# Fitting a nanobody to a Coriobacteriales excisionase-family protein

A binder at this site had to cover hydrophobic side chains on the target's helices while accommodating the acidic and basic residues among them. Burying nonpolar surface is generally favorable, but burying a charge without a partner is costly. The target was an excisionase family DNA binding domain-containing protein from Coriobacteriales, possibly just one domain of it.

All structures and outcomes here were computed, and none was measured.

Target sequence: MDDTSTEHLLLTTRQAARYIGIGDEKVRELTEQKHNPLPVIYLPNARYPYYTKELIDKYFMSLAVPKIGEKNG

Starting nanobody: QVQLQESGGGLVQAGGSLRLSCAASGSKFSSAFTGWYRQAPGKEREFVAGIYIRGRAVYADSVKGRFTISRDNAKNTVYLQMNSLKPEDTAVYYCAVIEIGYDSFSGTLVGIKGYWGQGTQVTVSS

Modelled complex:
């Protein structure tokens, strides 16, 4: 099962890093940060977090807020 | 420091096409995600399309099949090809670039830095 078969496919930290195009440690840092952490899923008895493409996409889609629109109409 | 320049907006008839460009300038361009957003008068800003550094694209449902986002890393430029334009696509289109920090030595740096352009107007007449 590849990580593209469903919108709810769970990704490990390494798979999430590959999806975004950054290092594993950066994904961990985003997940563990106090402000605006990357959302995760913890399964029962799991020692490590899981991600979904939807959670990752929504996270990055929400981070970019244009600054130039001081007066947005 | 990254600066963004949008271009390619204008007035076009419904059914027409436009190609927006977002050129980034700066010493190093290492964005994790680049996105196009739009805001019409009286409406909230909404996501249009985005592209990860390795080329994977994400689209809002309202533009799937009509818009294509692409990236030219050699030119530090992201493009939005907009086909089959509708009056509902009328908005100011903004480009945004997201960087993720590299400084793991401090343990306190979670460097999400957003850089935004000034916007380009797209007007689609019926």
């Amino acid at each position: 099962m590849d990580d593209t078969s469903t919108e709810h496919l769970l990704l490990t930290t390494r798979q999430a890093a590959r999806y975004i195009g950054i290092g594993d440690e950066k994904v961990r840092e985003l997940t563990e940060q106090k402000h605006n952490p990357l959302p995760v899923i913890y399964l029962p008895n799991a020692r490590y977090p899981y991600y979904t493409k939807e959670l990752i996409d929504k996270y990055f889609m929400s981070l970019a807020v244009p600054k130039i629109g001081e007066k947005n109409g | 420091q990254v600066q963004l320049q949008e271009s390619g907006g204008g007035l076009v008839q419904a059914g027409g096409s436009l190609r927006l460009s977002c050129a980034a300038s700066g010493s190093k361009f290492s964005s994790a995600f680049t996105g196009w957003y739009r805001q019409a008068p009286g409406k909230e800003r909404e996501f249009v399309a985005g592209i990860y550094i390795r080329g994977r694209a994400v689209y809002a449902d309202s533009v799937k099949g009509r818009f294509t986002i692409s990236r030219d890393n050699a030119k530090n430029t992201v493009y939005l090809q907009m086909n089959s334009l509708k009056p509902e696509d009328t908005a100011v289109y903004y480009c945004a670039v997201i960087e993720i920090g590299y400084d793991s030595f401090s343990g306190t740096l979670v460097g999400i830095k957003g850089y935004w352009g000034q916007g380009t107007q797209v007007t689609v007449s019926s």

Residues are numbered sequentially along each chain, without an antibody numbering scheme. Each variant was made from, and compared with, the parent sequence, meaning the best design up to that point.

## 1. Tyrosine 52 to isoleucine

With tyrosine 52 to isoleucine, the binder was predicted to rank below the parent sequence. In CDR2, Tyr52 had lain against the target's Tyr19, Ile20, Ile56, Asp57 and Phe60 and hydrogen-bonded to Asp57. The variant could not be placed reliably, perhaps because isoleucine lacks both the broad ring and the hydroxyl.

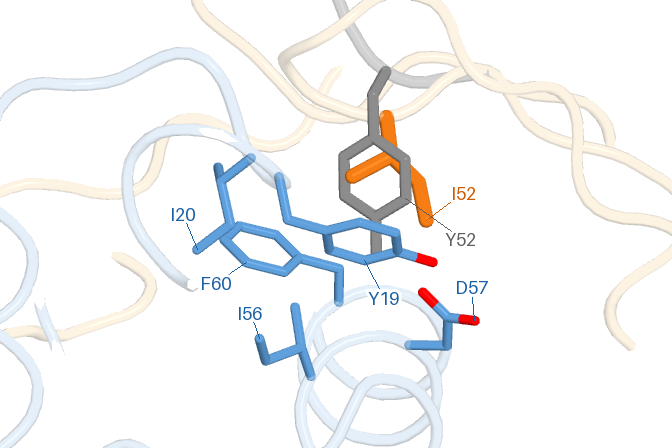
Tyrosine 52 to isoleucine, overlaid on the earlier pose, with the old side chain gray, the new one orange and target Tyr19, Ile20, Ile56, Asp57 and Phe60 blue. These views use one predicted model apiece and draw its polar contacts as dashes; the text follows the consensus of the predictions, so the two can differ.

## 2. Tyrosine 102 to phenylalanine, isoleucine 112 to valine

What these two CDR3 mutations did was leave predicted binding about as it was. Tyr102 had only grazed target Lys26, and phenylalanine made no lasting contact. Ile112 had reached target Leu30, Tyr59 and Leu63, while the shorter valine kept only Leu63. New framework contacts with target Val65 and Asn72 may have compensated.

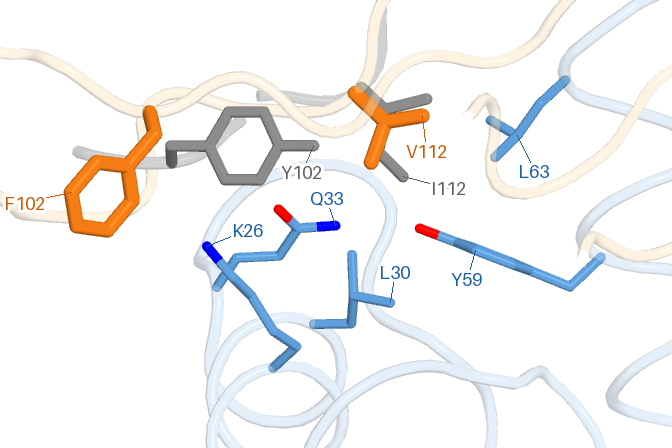
Tyrosine 102 to phenylalanine and isoleucine 112 to valine, with target Lys26, Leu30, Gln33, Tyr59 and Leu63.

## 3. Tyrosine 52 to leucine

Engineered into the parent sequence, tyrosine 52 to leucine loosened modelled binding. No dependable pose emerged to replace the tyrosine's contacts. Like isoleucine, leucine cannot hydrogen-bond to target Asp57 through its side chain, so hydrophobicity alone appeared insufficient.

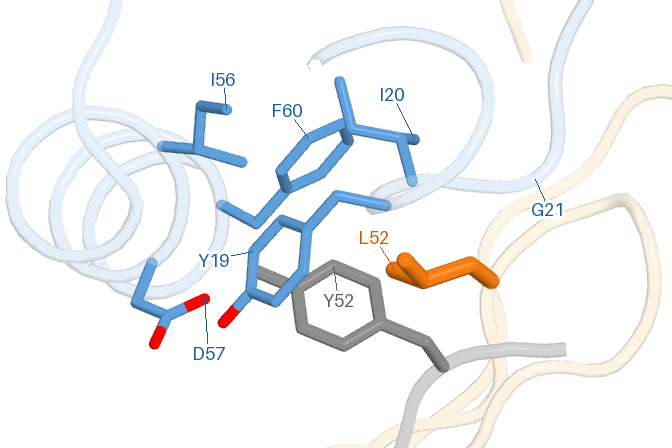
Tyrosine 52 to leucine, with target Tyr19, Ile20, Gly21, Ile56, Asp57 and Phe60.

## 4. Isoleucine 53 to valine

After isoleucine 53 to valine, predicted affinity held. Both side chains rested against target Gly21 from CDR2, suggesting that isoleucine's extra carbon added little.

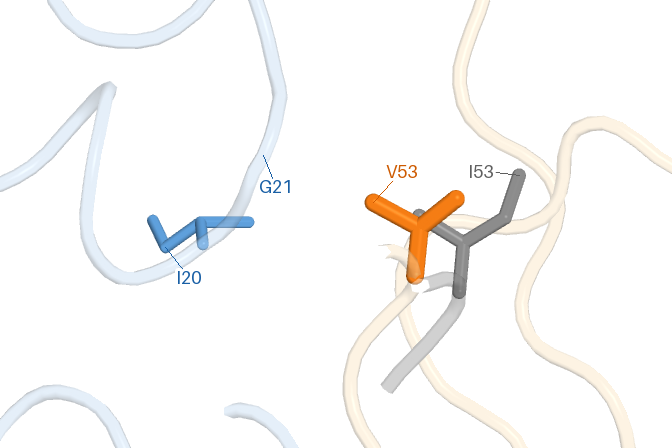
Isoleucine 53 to valine, with target Ile20 and Gly21.

## 5. Tyrosine 102 to tryptophan, isoleucine 112 to valine

With these mutations, the binder was expected to rank alongside the parent sequence. The larger Trp102 spread over target Lys26 and Glu29, while Val112 lost Tyr59 and only brushed Leu30 and Leu63. A gain may have offset a loss, or neither mattered much.

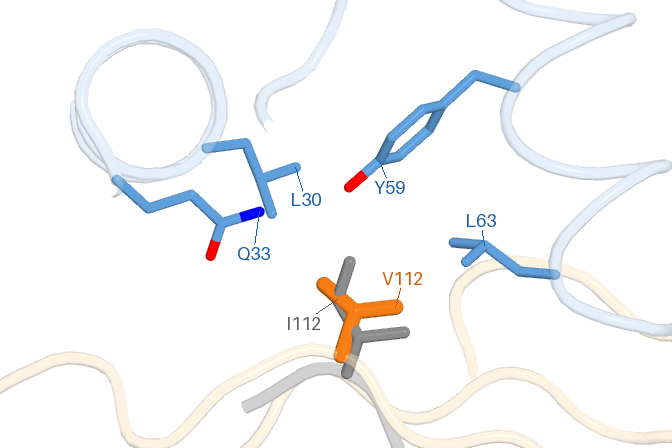
Isoleucine 112 to valine, with target Leu30, Gln33, Tyr59 and Leu63.

## 6. Serine 104 to arginine

Serine 104 to arginine left computed binding essentially unchanged. Neither residue engaged the target consistently from this CDR3 position, so the added charge apparently found no partner.

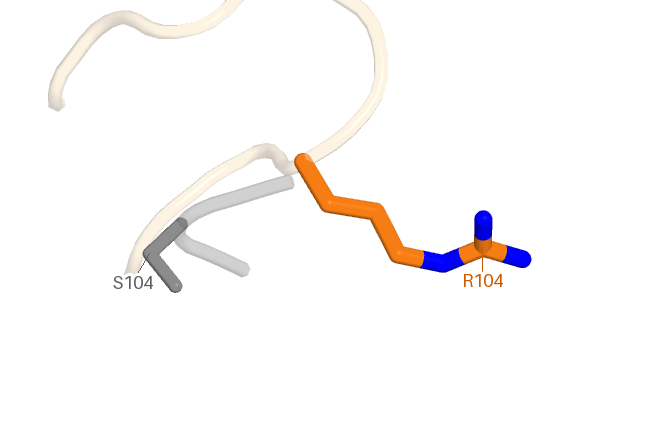
Serine 104 to arginine, with the old binder overlaid on the new pose and no target residue near enough to draw.

## 7. Tyrosine 52 to asparagine, arginine 56 to lysine

Introduced together, these CDR2 mutations weakened predicted binding. Both original residues had touched target Tyr19, and the variant's placement was uncertain. Asparagine can form hydrogen bonds but covers far less surface than tyrosine. That fitted the earlier losses at position 52, although Lys56 may have contributed.

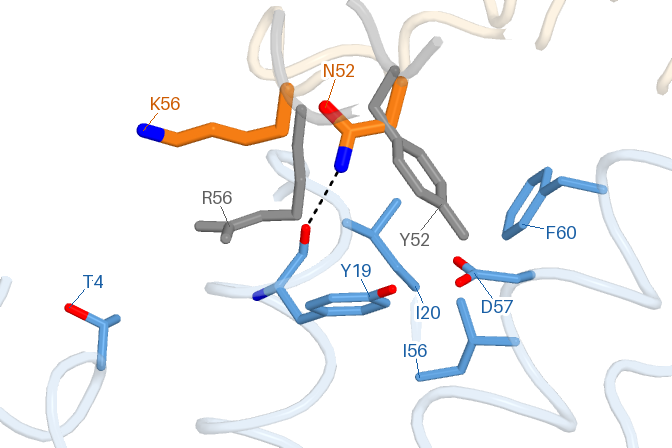
Tyrosine 52 to asparagine and arginine 56 to lysine, with target Thr4, Tyr19, Ile20, Ile56, Asp57 and Phe60.

## 8. Glycine 101 to arginine, valine 110 to methionine

Following these CDR3 mutations, modelled affinity stayed level. Neither position had a persistent target contact before or after. The pose shifted, adding contacts that included a hydrogen bond from the binder's Gly107 backbone to target Lys26, without evident benefit.

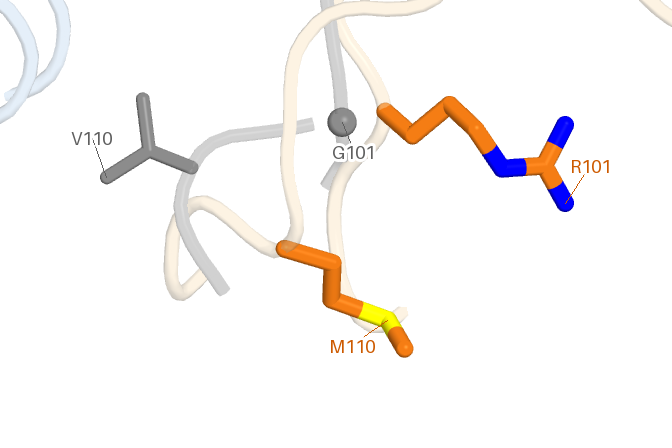
Glycine 101 to arginine and valine 110 to methionine, with the old binder overlaid on the new pose and no target residue within drawing range.

## 9. Glycine 101 to glutamate

With glycine 101 to glutamate, the binder's predicted rank matched that of the parent sequence. Position 101 stayed off the target, which probably explained its tolerance of either charge. The pose moved again, and the backbones of binder Gly107 and Leu109 hydrogen-bonded to target Lys26 and Glu29, respectively.

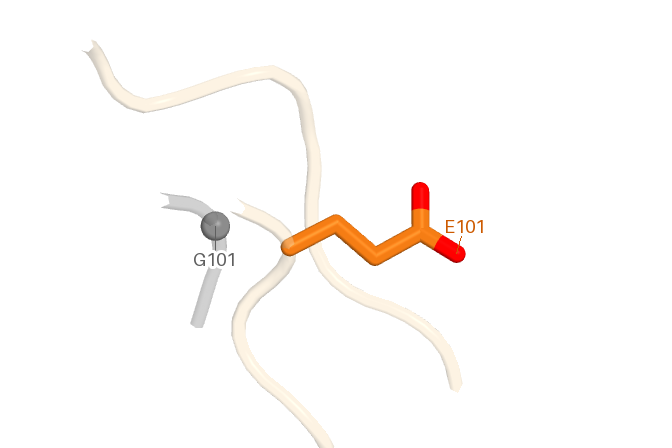
Glycine 101 to glutamate, with no target residue close enough to show.

## 10. Arginine 54 to glutamate, glycine 101 to aspartate

What this pair did was reduce predicted binding. In CDR2, Arg54 had touched target Gly21 and sat near the like-charged Arg18, so charge reversal might have seemed helpful. Yet no trustworthy pose resulted, and the contacts did not explain why. Glutamate's tolerance at 101 cast suspicion on Glu54, but neither mutation was tested alone.

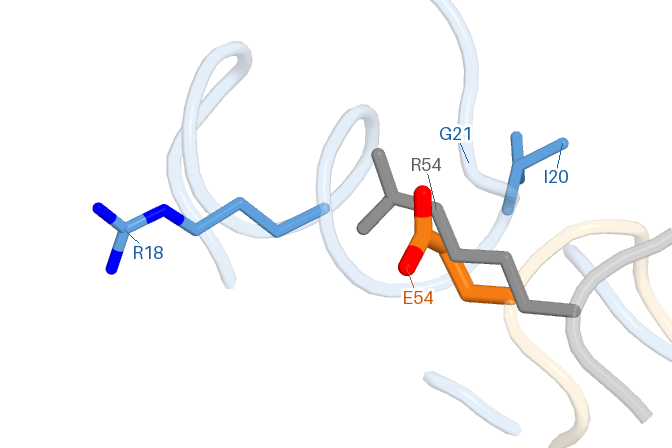
Arginine 54 to glutamate, with target Arg18, Ile20 and Gly21.

## 11. Tyrosine 52 to isoleucine, alanine 96 to glycine

Built into the parent sequence, these mutations loosened computed binding. Ala96, at the base of CDR3, had lightly touched target Ala64, and the variant had no well-defined placement. Ile52 alone had behaved similarly, so losing the tyrosine was probably explanation enough.

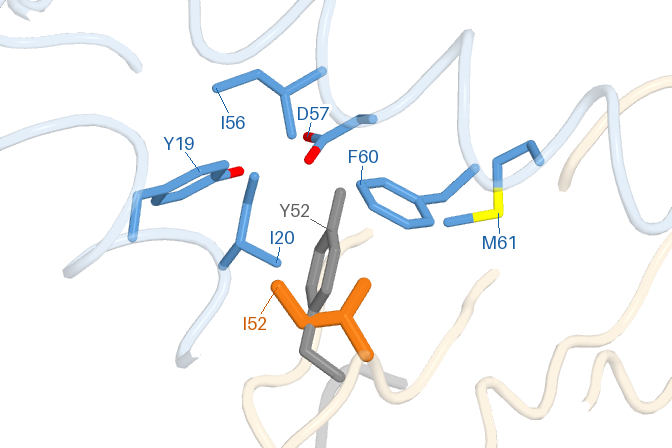
Tyrosine 52 to isoleucine, with target Tyr19, Ile20, Ile56, Asp57, Phe60 and Met61.

## 12. Arginine 54 to glycine, threonine 108 to serine

As a result of these mutations, predicted affinity increased. Gly54 removed the positive charge beside target Arg18 and formed a backbone-to-backbone hydrogen bond with Ile20. Glycine's flexibility may have allowed a fit unavailable to arginine or glutamate. The binder's Tyr52 also gained hydrogen bonds to the backbone of target Ile56 and Asp57.

In CDR3, Ser108 skimmed target Lys26 and Glu29, where threonine had made no regular contact. The two contributions could not be separated, and both mutations entered the parent sequence.

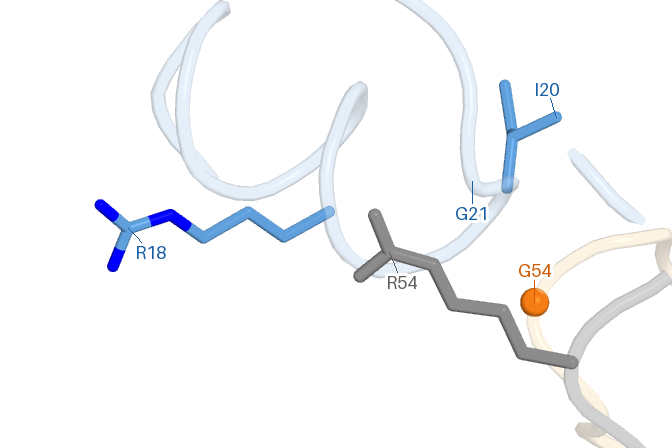
Arginine 54 to glycine, with target Arg18, Ile20 and Gly21.

## 13. Valine 58 to phenylalanine

With valine 58 to phenylalanine, the binder was predicted to rank above the parent sequence. In that parent, this CDR2 valine contacted only target Asp57. The ring also reached Met61, whose flexible, nonpolar side chain suits an aromatic partner. This extra burial plausibly explained the gain, and Phe58 was carried forward.

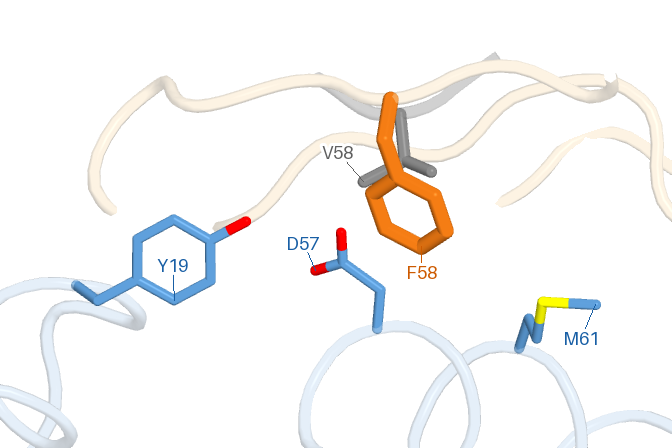
Valine 58 to phenylalanine, with target Tyr19, Asp57 and Met61.

## 14. Arginine 56 to asparagine, glycine 114 to alanine

What these mutations did was boost predicted binding by a large margin. Asn56 kept arginine's contact with target Tyr19 and added a hydrogen bond to its backbone, a job well suited to a short amide. Ala114 lightly met target Leu63 and Ala64, where glycine had made no stable contact, and may have stiffened CDR3.

Elsewhere, binder Ile100 reached target Leu30 and Tyr102 hydrogen-bonded to the Lys26 backbone, though Leu109 stopped packing against Glu29. Neither mutation could be credited alone, and both joined the parent sequence.

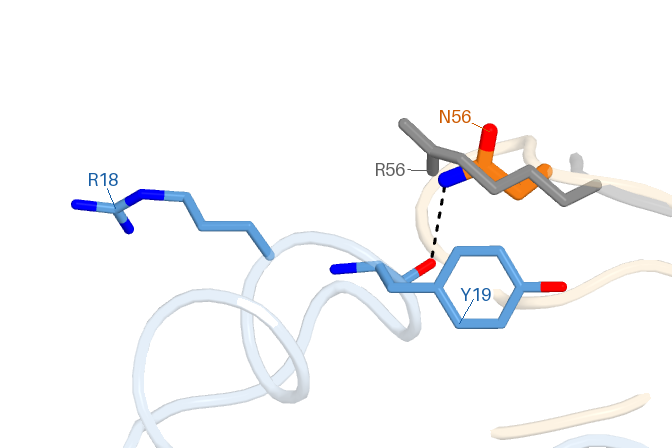
Arginine 56 to asparagine, with target Arg18 and Tyr19.

## 15. Phenylalanine 58 to tyrosine

Engineered into the parent sequence, phenylalanine 58 to tyrosine weakened modelled binding. The ring stayed against target Asp57 but lost Met61. The added hydroxyl may have been costly to bury, displacing the ring from its nonpolar partner. Phe58 was retained.

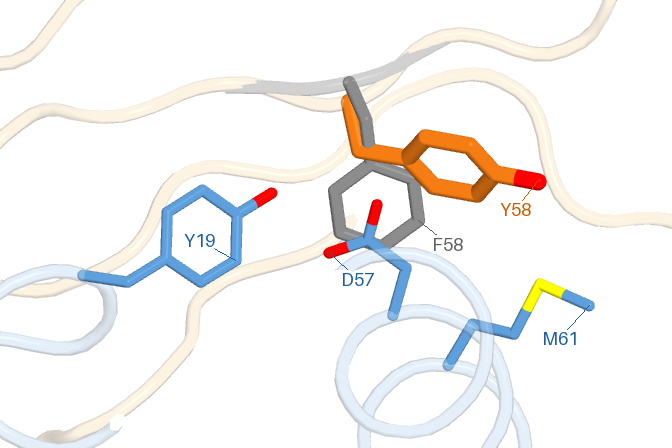
Phenylalanine 58 to tyrosine, with target Tyr19, Asp57 and Met61.

## 16. Tyrosine 102 to serine, leucine 109 to lysine

After these CDR3 mutations, expected affinity held. Ser102 gave up tyrosine's hydrogen bond and packing around target Lys26 and Glu29, merely grazing Lys26. Lys109 lost leucine's contacts with Leu30 and Gln33 and its backbone hydrogen bond to Glu29, which it now only brushed. Binder Val110 settled against Glu29 and Leu30, perhaps compensating.

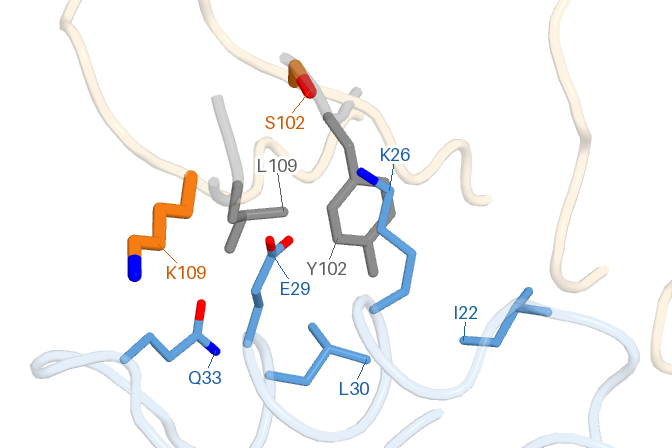
Tyrosine 102 to serine and leucine 109 to lysine, with target Ile22, Lys26, Glu29, Leu30 and Gln33.

## 17. Tyrosine 102 to aspartate, serine 106 to aspartate

With these mutations, the binder's computed rank stayed alongside the parent sequence. Asp102 traded tyrosine's contacts for a salt bridge to target Lys26, while position 106 remained off the target. Binder Leu109 moved from target Leu30 and Gln33 toward Glu32. Exposed salt bridges compete with water, which may explain why this one brought no net gain.

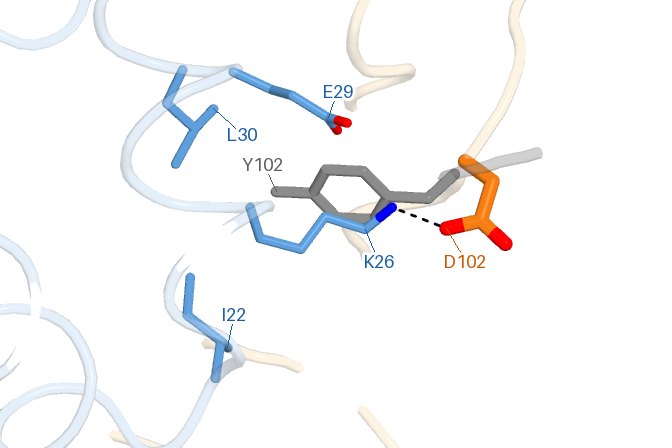
Tyrosine 102 to aspartate, with target Ile22, Lys26, Glu29 and Leu30.

## What this target wanted from a binder

The best design was variant 14, which carried Gly54, Asn56, Phe58, Ser108 and Ala114. It was predicted to bind far better than the starting nanobody, with a confidently modelled interface.

Final nanobody: QVQLQESGGGLVQAGGSLRLSCAASGSKFSSAFTGWYRQAPGKEREFVAGIYIGGNAFYADSVKGRFTISRDNAKNTVYLQMNSLKPEDTAVYYCAVIEIGYDSFSGSLVGIKAYWGQGTQVTVSS

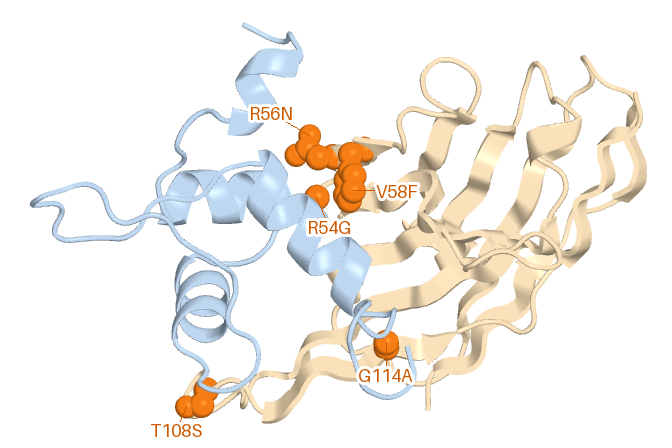
The final complex, with the target pale blue, the binder pale orange and side chains that differ from the start as orange spheres.

The predictions favored an interface anchored by CDR2. Tyr52 combined a ring for the patch around target Tyr19, Ile20 and Phe60 with hydrogen bonding at Asp57. Glycine at 54 and asparagine at 56, each introduced with a second mutation, bonded to the target backbone at Ile20 and Tyr19. Position 58 was best served by a nonpolar ring reaching Met61.

Around this core, binder Phe33, Tyr37, Phe47, Ile98, Ile100 and Trp116 covered the target from Phe60 to Val65, although these positions were never varied. The CDR3 stretch from 101 to 112 accepted many substitutions, and its added charges brought no predicted gain.

The predictions argued against aliphatic or small polar replacements for Tyr52, against a hydroxyl on the ring at 58 and, less certainly, against glutamate at 54.